# Substitutions in a minibinder against a 4'-phosphopantetheinyl transferase

The target is a 4'-phosphopantetheinyl transferase superfamily protein from Actinomycetota.

Target sequence, possibly a single domain: MRDVLARTPGMIDRLFCSGEQAYAETSADPARPYAARFAAKEAVLKSLGLGLGGMRFTEIEVVRFADGHPELVLHGEAADVAKTHGAGRFLISLSHTDTLAQAMVVALAS

Starting minibinder: SLTYDDRLAAARRAFAGVPGVESVDLAFVAEDSSDPMSLDHFPISPSDARELAEALERSARRALRLLNQ

In silico complex, binder last:
């Protein structure tokens, strides 16, 4: 993640909405929250049986609440695609090791 | 073994038969990688795999608690 974002100008804006960027840039190592959010978006696509390009990644938002728990919010066309595939809501969990980010996604019926 | 497939199978077992759950899926990303990683073939250390599996178990218990509210 870190090297991809550094090598490709504009990749951050293509993958992450402004809210996700604002959160990630408060970290001492923004690559960690960015990797977690990328994993979450991939897990959403996998949960619906979609490949890359099935949703705009900026429309799959990971939001942190004051208590620190994450939620998934789908916007625009991504919300419509999820509903068409039978998912009305998602639960998410994020975890890390020293070098890895992991996301679990639970797709819930509409 | 604590492979990606083992972790995914464990997560899916935790939610097996829970009403309203359409699917459970798992992805992971290397924080230092220069390339996009395949979500299901990225090799990880045994200690990282154990740590992720324990975190996944805690995550599943939390999600099940939320679904029962």
């Amino acid at each position: 993640m870190r090297d991809v974002l550094a090598r490709t100008p504009g990749m951050i804006d293509r993958l992450f909405c402004s809210g996700e960027q604002a959160y990630a840039e408060t970290s001492a190592d923004p690559a960690r929250p960015y990797a977690a959010r990328f994993a979450a978006k991939e897990a959403v696509l996998k949960s619906l049986g979609l490949g890359l390009g099935g949703m705009r990644f900026t429309e799959i938002e990971v939001v942190r609440f004051a208590d620190g728990h994450p939620e998934l919010v789908l916007h625009g066309e991504a919300a419509d695609v999820a509903k068409t595939h039978g998912a009305g809501r998602f639960l998410i969990s994020l975890s890390h090791t020293d070098t890895l980010a992991q996301a679990m996604v639970v797709a819930l019926a509409s | 073994s604590l492979t990606y497939d083992d972790r995914l199978a464990a997560a899916r077992r935790a939610f097996a038969g829970v009403p309203g759950v359409e699917s459970v899926d798992l992805a992971f990303v290397a924080e230092d990688s220069s390339d996009p990683m395949s979500l299901d073939h990225f090799p990880i250390s045994p200690s990282d795999a154990r740590e992720l599996a324990e975190a996944l178990e805690r995550s599943a218990r939390r999600a099940l608690r939320l679904l029962n509210q």

Every structure and every change in binding here comes from prediction, not from measurement.

## 1. L26Y

L26Y is disfavored by the calculation, so the starting design remains the baseline. Leu26 sits on the binder's strand against target Met104. Tyrosine keeps that packing and adds a backbone hydrogen bond to target Lys46, while binder Arg7 loses its hydrogen bond to target Gln102. The site may prefer a moderately sized, fully nonpolar side chain.

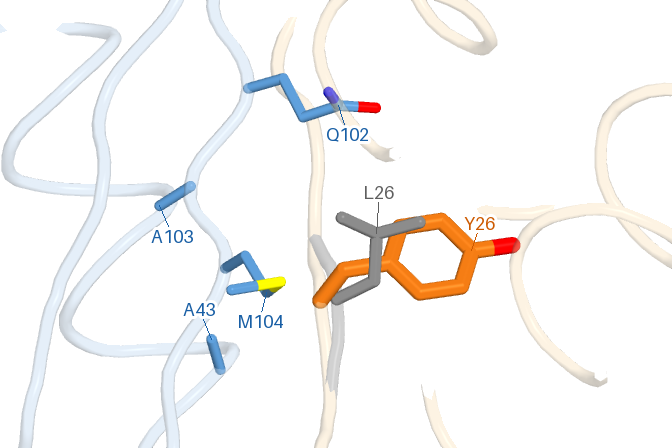
L26Y, with the old side chain in gray, the new one in orange, and target Ala43, Gln102, Ala103 and Met104 in blue. Dashes in these pictures mark polar contacts in a single prediction; the text counts only contacts that most of the models share.

## 2. A63L

A63L gives a predicted gain and becomes the baseline. Ala63, on the binder's second helix, hardly reaches target Leu91, whereas leucine rests against it. Binder Val24 also picks up target Met104. The longer side chain probably fills spare room and buries more of the target's hydrophobic sheet surface.

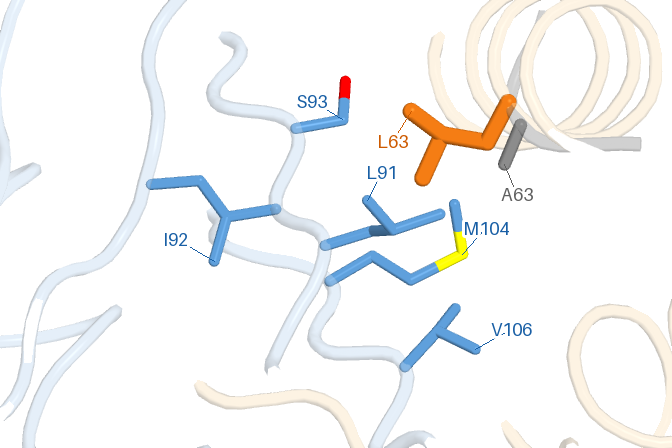
A63L beside target Leu91, Ile92, Ser93, Met104 and Val106.

## 3. D25E/E51D/L52S

With D25E/E51D/L52S, computed binding goes up, and all three substitutions are carried forward. On the binder's strand, Glu25 keeps the aspartate's packing against target Lys46 and Ser47 and its backbone pairing with target Val105. On the second helix, the shorter Asp51 largely withdraws from target Thr97.

Binder Leu52 lies against target Thr97 and Gln102 and bonds to the latter through its backbone. Serine trades this for a side-chain hydrogen bond to that glutamine. A small polar group may suit this polar spot, though this candidate cannot apportion the credit.

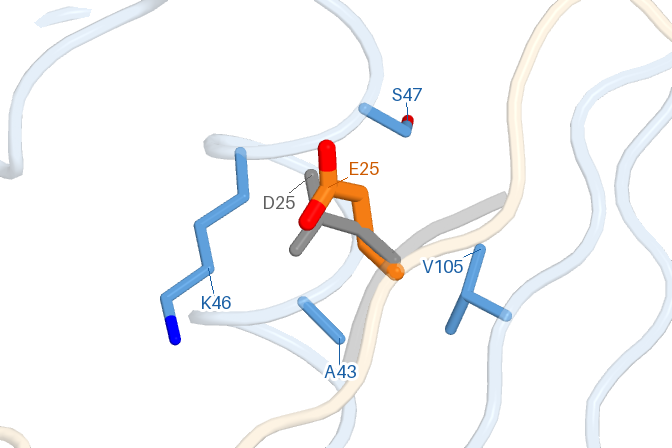
D25E with target Ala43, Lys46, Ser47 and Val105.

## 4. A60F

A60F produces a large predicted loss. Both alanine and phenylalanine touch target Met104 from the binder's second helix, so the ring finds no new partner. Binder Asp51 also ends up near the like-charged target Asp98. Since a methyl group already spans the gap, a ring plausibly disturbs how the helix sits.

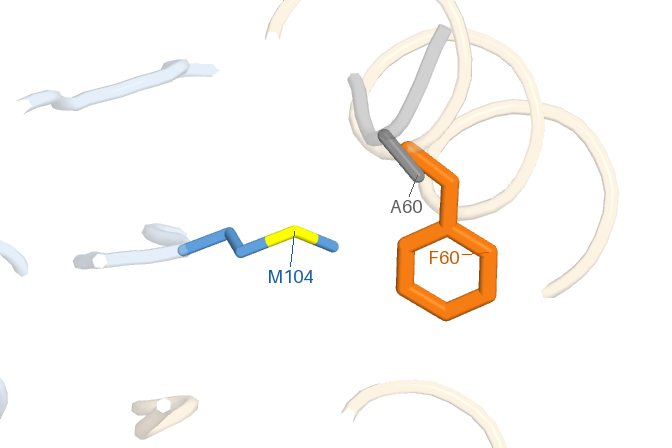
A60F next to target Met104.

## 5. F28L/A55N/S59Q

F28L/A55N/S59Q comes out behind in the prediction. On the binder's strand, Leu28 gives up most of the phenylalanine's contact with target Gln102. On the second helix, Asn55 hydrogen-bonds to target Ser95, which alanine only grazes, and to the backbone of target His96. Binder Gln59 replaces serine's bond to target Ser93 with bonds to that residue's backbone and to target Gln102. The new polar contacts may not repay the lost packing and the cost of shedding water.

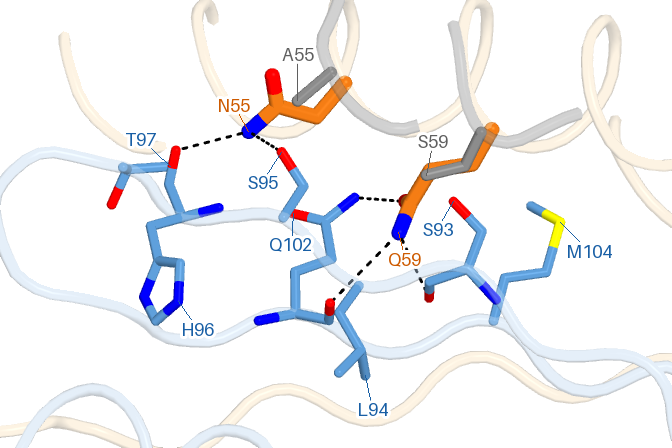
S59Q and A55N among target Ser93, Ser95, His96, Gln102 and Met104.

## 6. E31L/D51S/S59Q

E31L/D51S/S59Q is computed to be unfavorable. Glu31, in the loop after the binder's strand, forms a salt bridge with target Arg32 and a hydrogen bond with target His96. Leucine preserves the packing and backbone bonds but can make neither polar interaction. Binder position 51 stays at the fringe of target Thr97, and binder Gln59 again reaches target Ser95 and Gln102. Both the missing carboxylate and the glutamine could contribute.

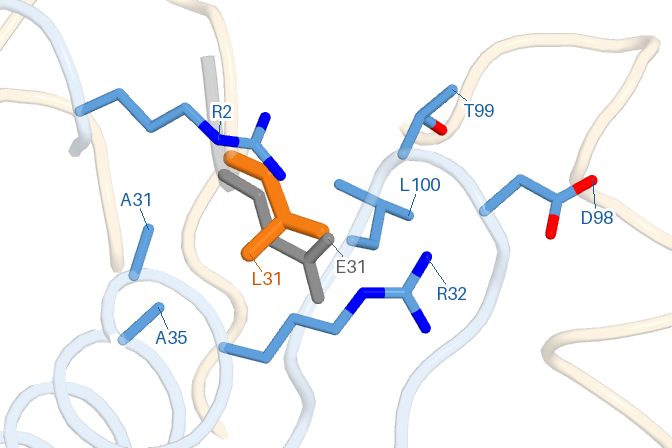
E31L with target Arg2, Arg32, Thr99 and Leu100.

## 7. E22K/D40P/L56A

Computed binding goes down with E22K/D40P/L56A. On the binder's strand, Lys22 shifts its packing from target Ala109 to target Gly86, Ala87 and Ala107, and bonds to the backbone of target His85. In the loop, proline removes binder Asp40's salt bridge to target Lys46. Trimming binder Leu56 nearly ends its contact with target Gln102 and Met104. Those losses may outweigh whatever the lysine adds.

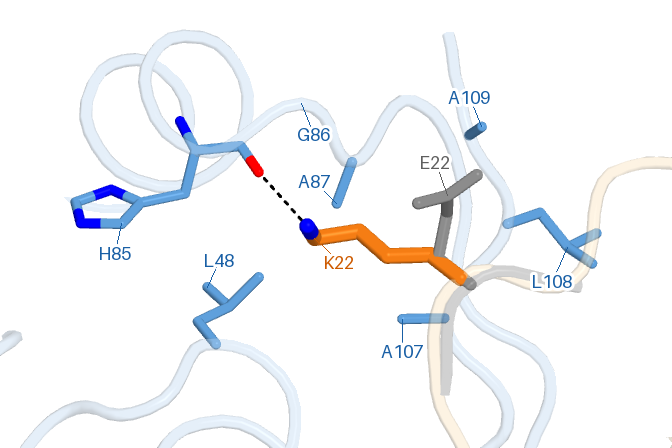
E22K near target His85, Gly86, Ala87, Ala107 and Ala109.

## 8. F28Y

F28Y is disfavored relative to the baseline. Either ring on the binder's strand lies against target Gln102, and the added hydroxyl finds no hydrogen-bond partner on the target. Elsewhere, binder Ser34 gains a backbone bond to target Arg7. The contacts do not explain the loss.

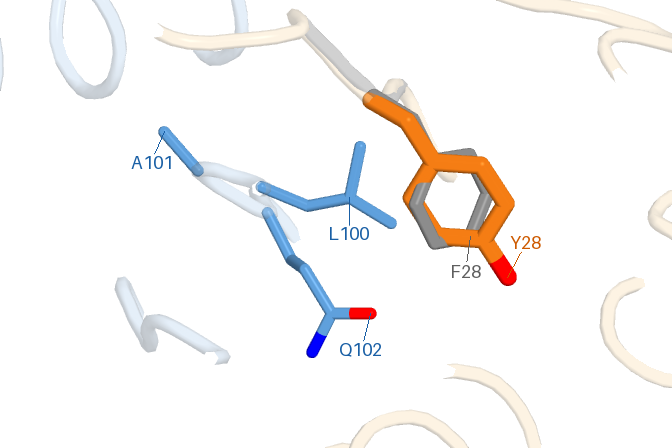
F28Y alongside target Leu100, Ala101 and Gln102.

## 9. L26E

L26E comes out far behind in the prediction. Glutamate retains leucine's contact with target Met104 and adds a hydrogen bond to target Gln102, while binder Tyr4, Pro36 and Met37 lose target contacts. Putting a charge against methionine probably carries a steep desolvation cost. Together with the tyrosine result, this suggests that binder position 26 should stay nonpolar.

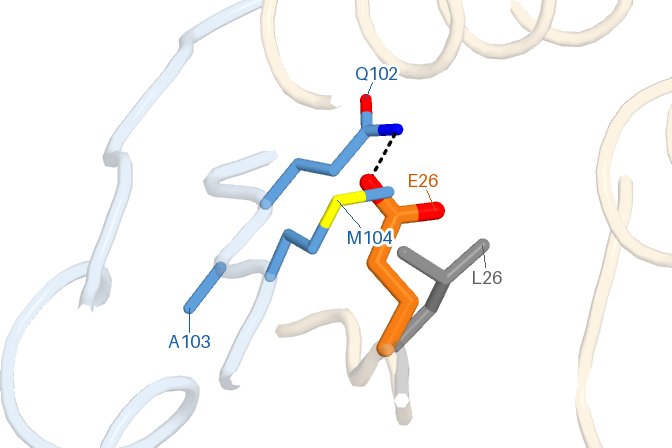
L26E with target Gln102, Ala103 and Met104.

## 10. S23W/A55L/A60Y

S23W/A55L/A60Y is strongly disfavored by the calculation. On the binder's strand, Trp23 still touches target Ser47 but lacks serine's hydrogen bond to its backbone. On the second helix, Leu55 makes fuller contact with target Ser95, Tyr60 stays on target Met104, and binder Leu63 comes off target Leu91. Given A60F, crowding at position 60 is a reasonable suspect, although it is not isolated here.

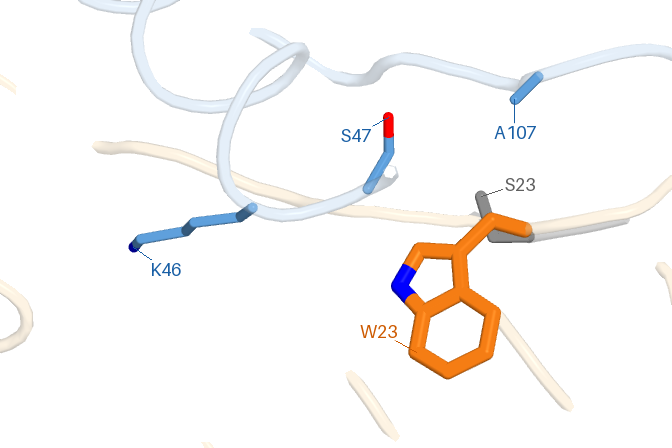
S23W beside target Lys46, Ser47 and Ala107.

## 11. D40E

D40E leaves computed binding about the same, and the baseline keeps Asp40. Either acid in this binder loop forms a salt bridge with target Lys46. The loop and the flexible lysine can presumably accommodate the extra methylene.

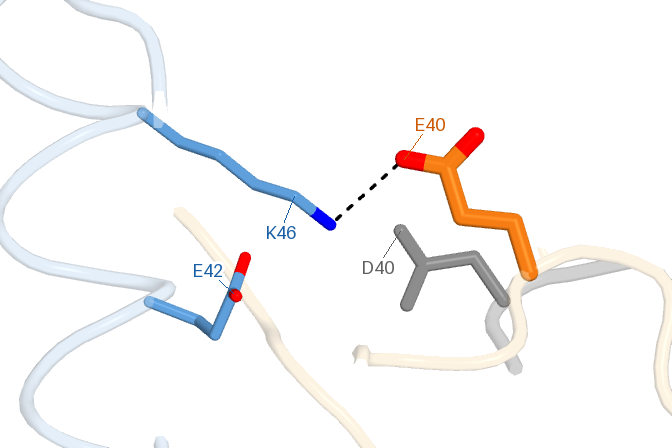
D40E with target Glu42 and Lys46.

## 12. A27L/E31R/A60P

A large predicted loss follows A27L/E31R/A60P. On the binder's strand, Leu27 keeps alanine's contacts with target Ala39, Glu42 and Ala43 and extends to target Lys46. Binder Arg31 gains a salt bridge to target Asp29, but loses the one to target Arg32 and puts positive charge near both that residue and target Arg2. Binder Pro60 still meets target Met104, yet lacks the amide hydrogen that a helix relies on. Crowding, repulsion and helix distortion are all possible causes.

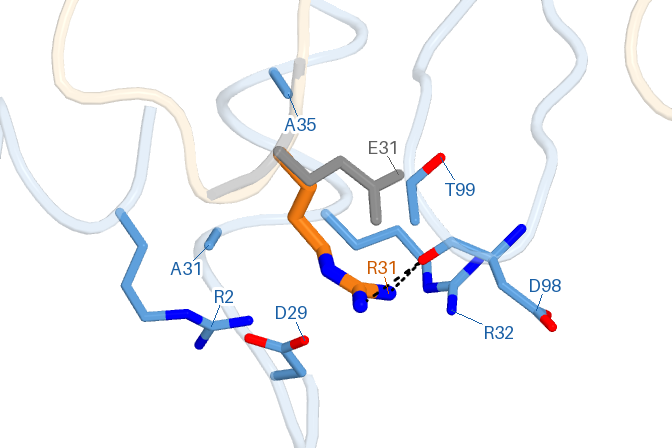
E31R among target Arg2, Asp29, Arg32 and Asp98.

## 13. E31A/F42Q/L63Q

For E31A/F42Q/L63Q, computed binding goes down sharply. Binder Ala31 keeps its backbone bonds but loses glutamate's polar links to target Arg32 and His96. Further along the loop, Gln42 abandons phenylalanine's packing against target Leu100. Binder Leu63 covers target Leu91, Ile92, Ser93 and Met104 in the baseline, whereas glutamine packs against only the first and bonds to the backbone of the second. Several patches seem to weaken at once, so the blame cannot be assigned.

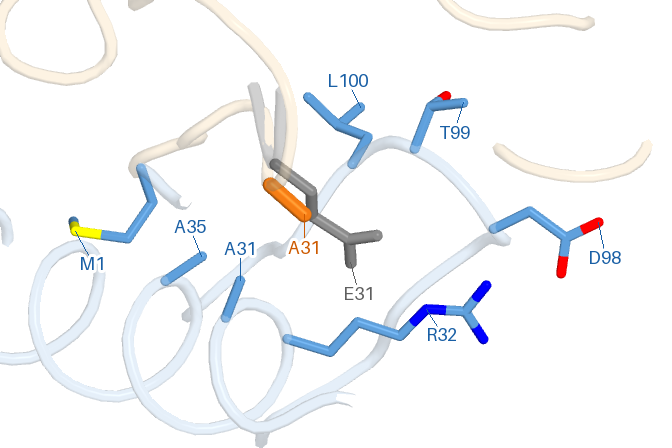
E31A with target Met1, Arg32, Thr99 and Leu100.

## 14. S52L

S52L, a return to the starting residue, is computed to be unfavorable. Leucine rests against target Thr97, Leu100 and Gln102, but its hydrogen bond to that glutamine comes from the backbone, where serine uses its side chain. Binder Ile44 also loses contact with target Leu100. This reversal isolates position 52 and suggests that serine contributes to the gain in candidate 3, despite offering less packing.

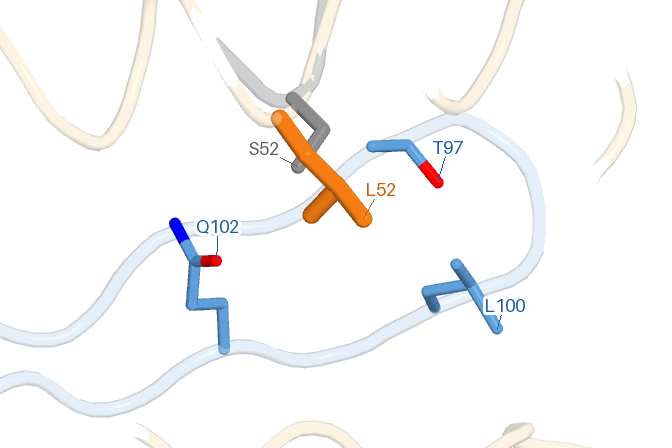
S52L near target Thr97, Leu100 and Gln102.

## 15. Y4P/A11V/E25A

Y4P/A11V/E25A falls behind the baseline in the prediction. In the binder's first helix, Pro4 loses tyrosine's hydrogen bond to target Lys46, while Val11 reaches target Met104 more fully than alanine does. On the strand, Ala25 keeps its backbone pairing and adds contact with target Ala43, but no longer offers an acid beside target Lys46. Poorer polar surroundings for that lysine may matter, as may binder Leu63 slipping off target Leu91.

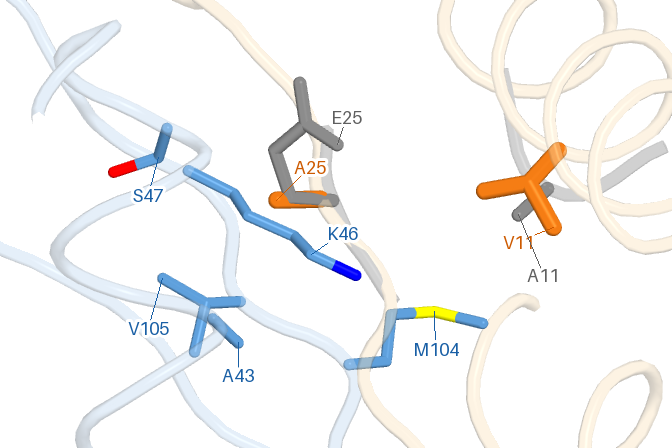
E25A and A11V with target Ala43, Lys46, Ser47, Met104 and Val105.

## 16. S59H

S59H is computed to be highly unfavorable. Like serine, histidine on the binder's second helix bonds to target Ser93 and touches target Met104, and it adds contacts with target Leu94 and Ser95. Meanwhile, binder Pro36 and Met37 lose their packing against target Val4 and Leu52, respectively. Both Gln59 candidates also lose ground, so a larger residue here may unsettle the overall fit even as local contacts grow.

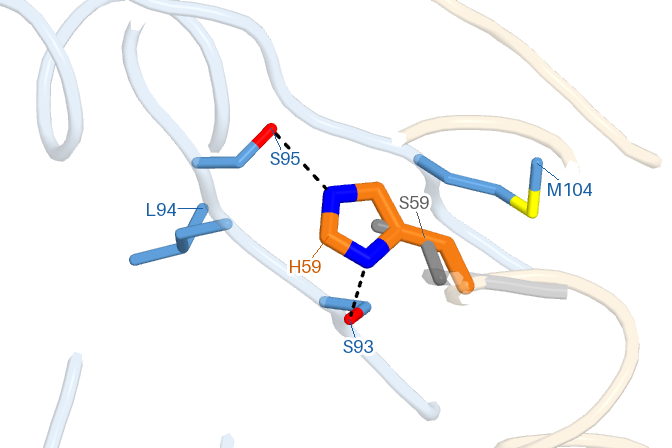
S59H against target Ser93, Leu94, Ser95 and Met104.

## 17. S52W

S52W brings a large predicted loss. Tryptophan leans on target Thr97 and forfeits serine's hydrogen bond to target Gln102, and binder Ile44 again leaves target Leu100. With serine ahead of leucine and far ahead of tryptophan, this helix position appears to favor a small polar side chain.

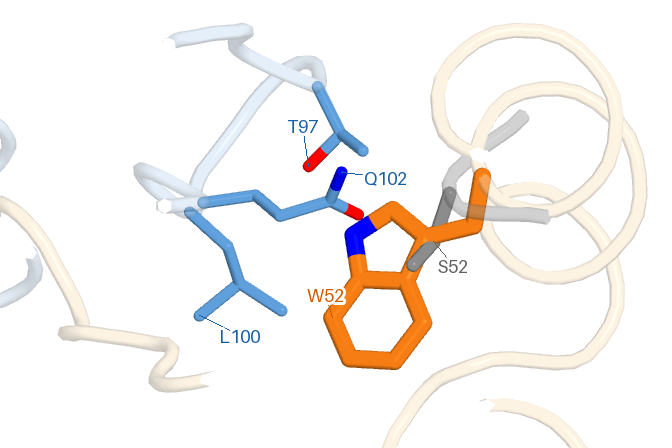
S52W with target Thr97, Leu100 and Gln102.

## 18. S38V

S38V is roughly neutral in the calculation and is not kept. Ser38 in the binder's loop only brushes target Glu42 and Lys46, while valine settles against target Phe38 and Glu42. The extra packing yields no clear predicted benefit, for reasons the contacts leave open.

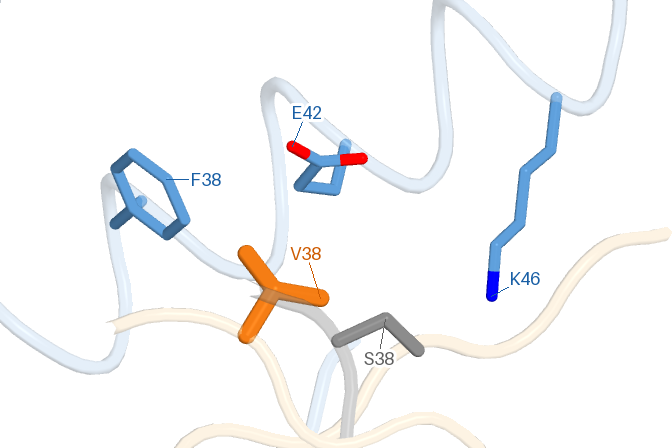
S38V beside target Phe38, Glu42 and Lys46.

## 19. D51M

D51M comes out about level in the prediction, so the baseline stands. Aspartate scarcely meets target Thr97, whereas methionine lies along target Thr97 and Asp98, and binder Asp48 gains a bond to the latter's backbone. This part of the second helix probably lies at a tolerant edge of the interface.

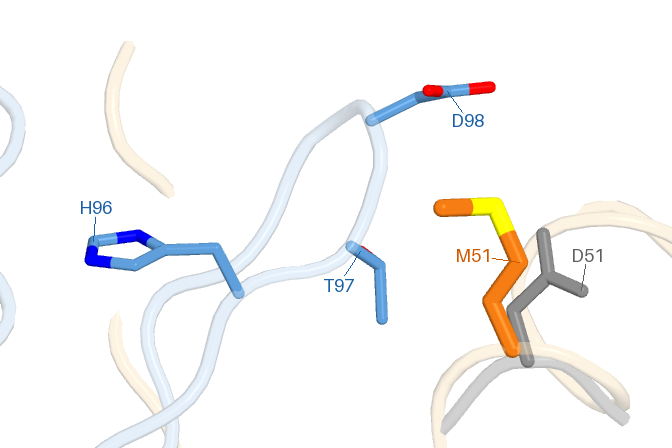
D51M near target His96, Thr97 and Asp98.

## The resulting design and what the target wants

The best design is candidate 3, which carries D25E/E51D/L52S/A63L. It comes out far ahead of the start in the prediction, and its interface is modelled with confidence.

Final sequence: SLTYDDRLAAARRAFAGVPGVESVELAFVAEDSSDPMSLDHFPISPSDARDSAEALERSARRLLRLLNQ

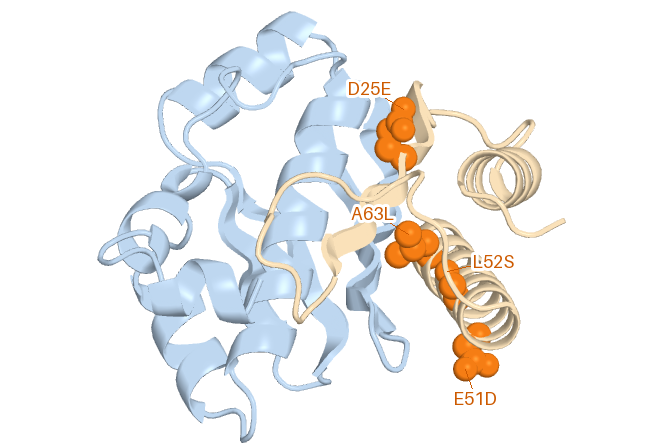
The whole final complex, with the target in pale blue, the binder in pale orange, and side chains that differ from the start as orange spheres.

The modelled interface rests on a binder strand whose backbone, at positions 22, 23, 25, 27 and 29, pairs with the target strand from Ala101 to Ala107. Along it, the predictions favor nonpolar Leu26 against target Met104 and Phe28 against target Gln102. They also appear to favor binder acids facing the target's basic residues: Glu31 at target Arg32, and either aspartate or glutamate at position 40 for target Lys46. The evidence against removing those acids comes only from combined substitutions.

On the binder's second helix, the predictions favor leucine at position 63, where there is room to reach target Leu91. Nearby they favor small residues: Ser52 bonding to target Gln102, Ser59 bonding to target Ser93, and Ala60 resting on target Met104. Binder positions 38 and 51 accept the hydrophobic replacements tried, without a predicted gain.

The calculations argue against bulk at binder positions 52, 59 and 60, charge or a polar ring at 26, an added hydroxyl at 28, and probably charge reversal at 31, even when the substitution creates new contacts.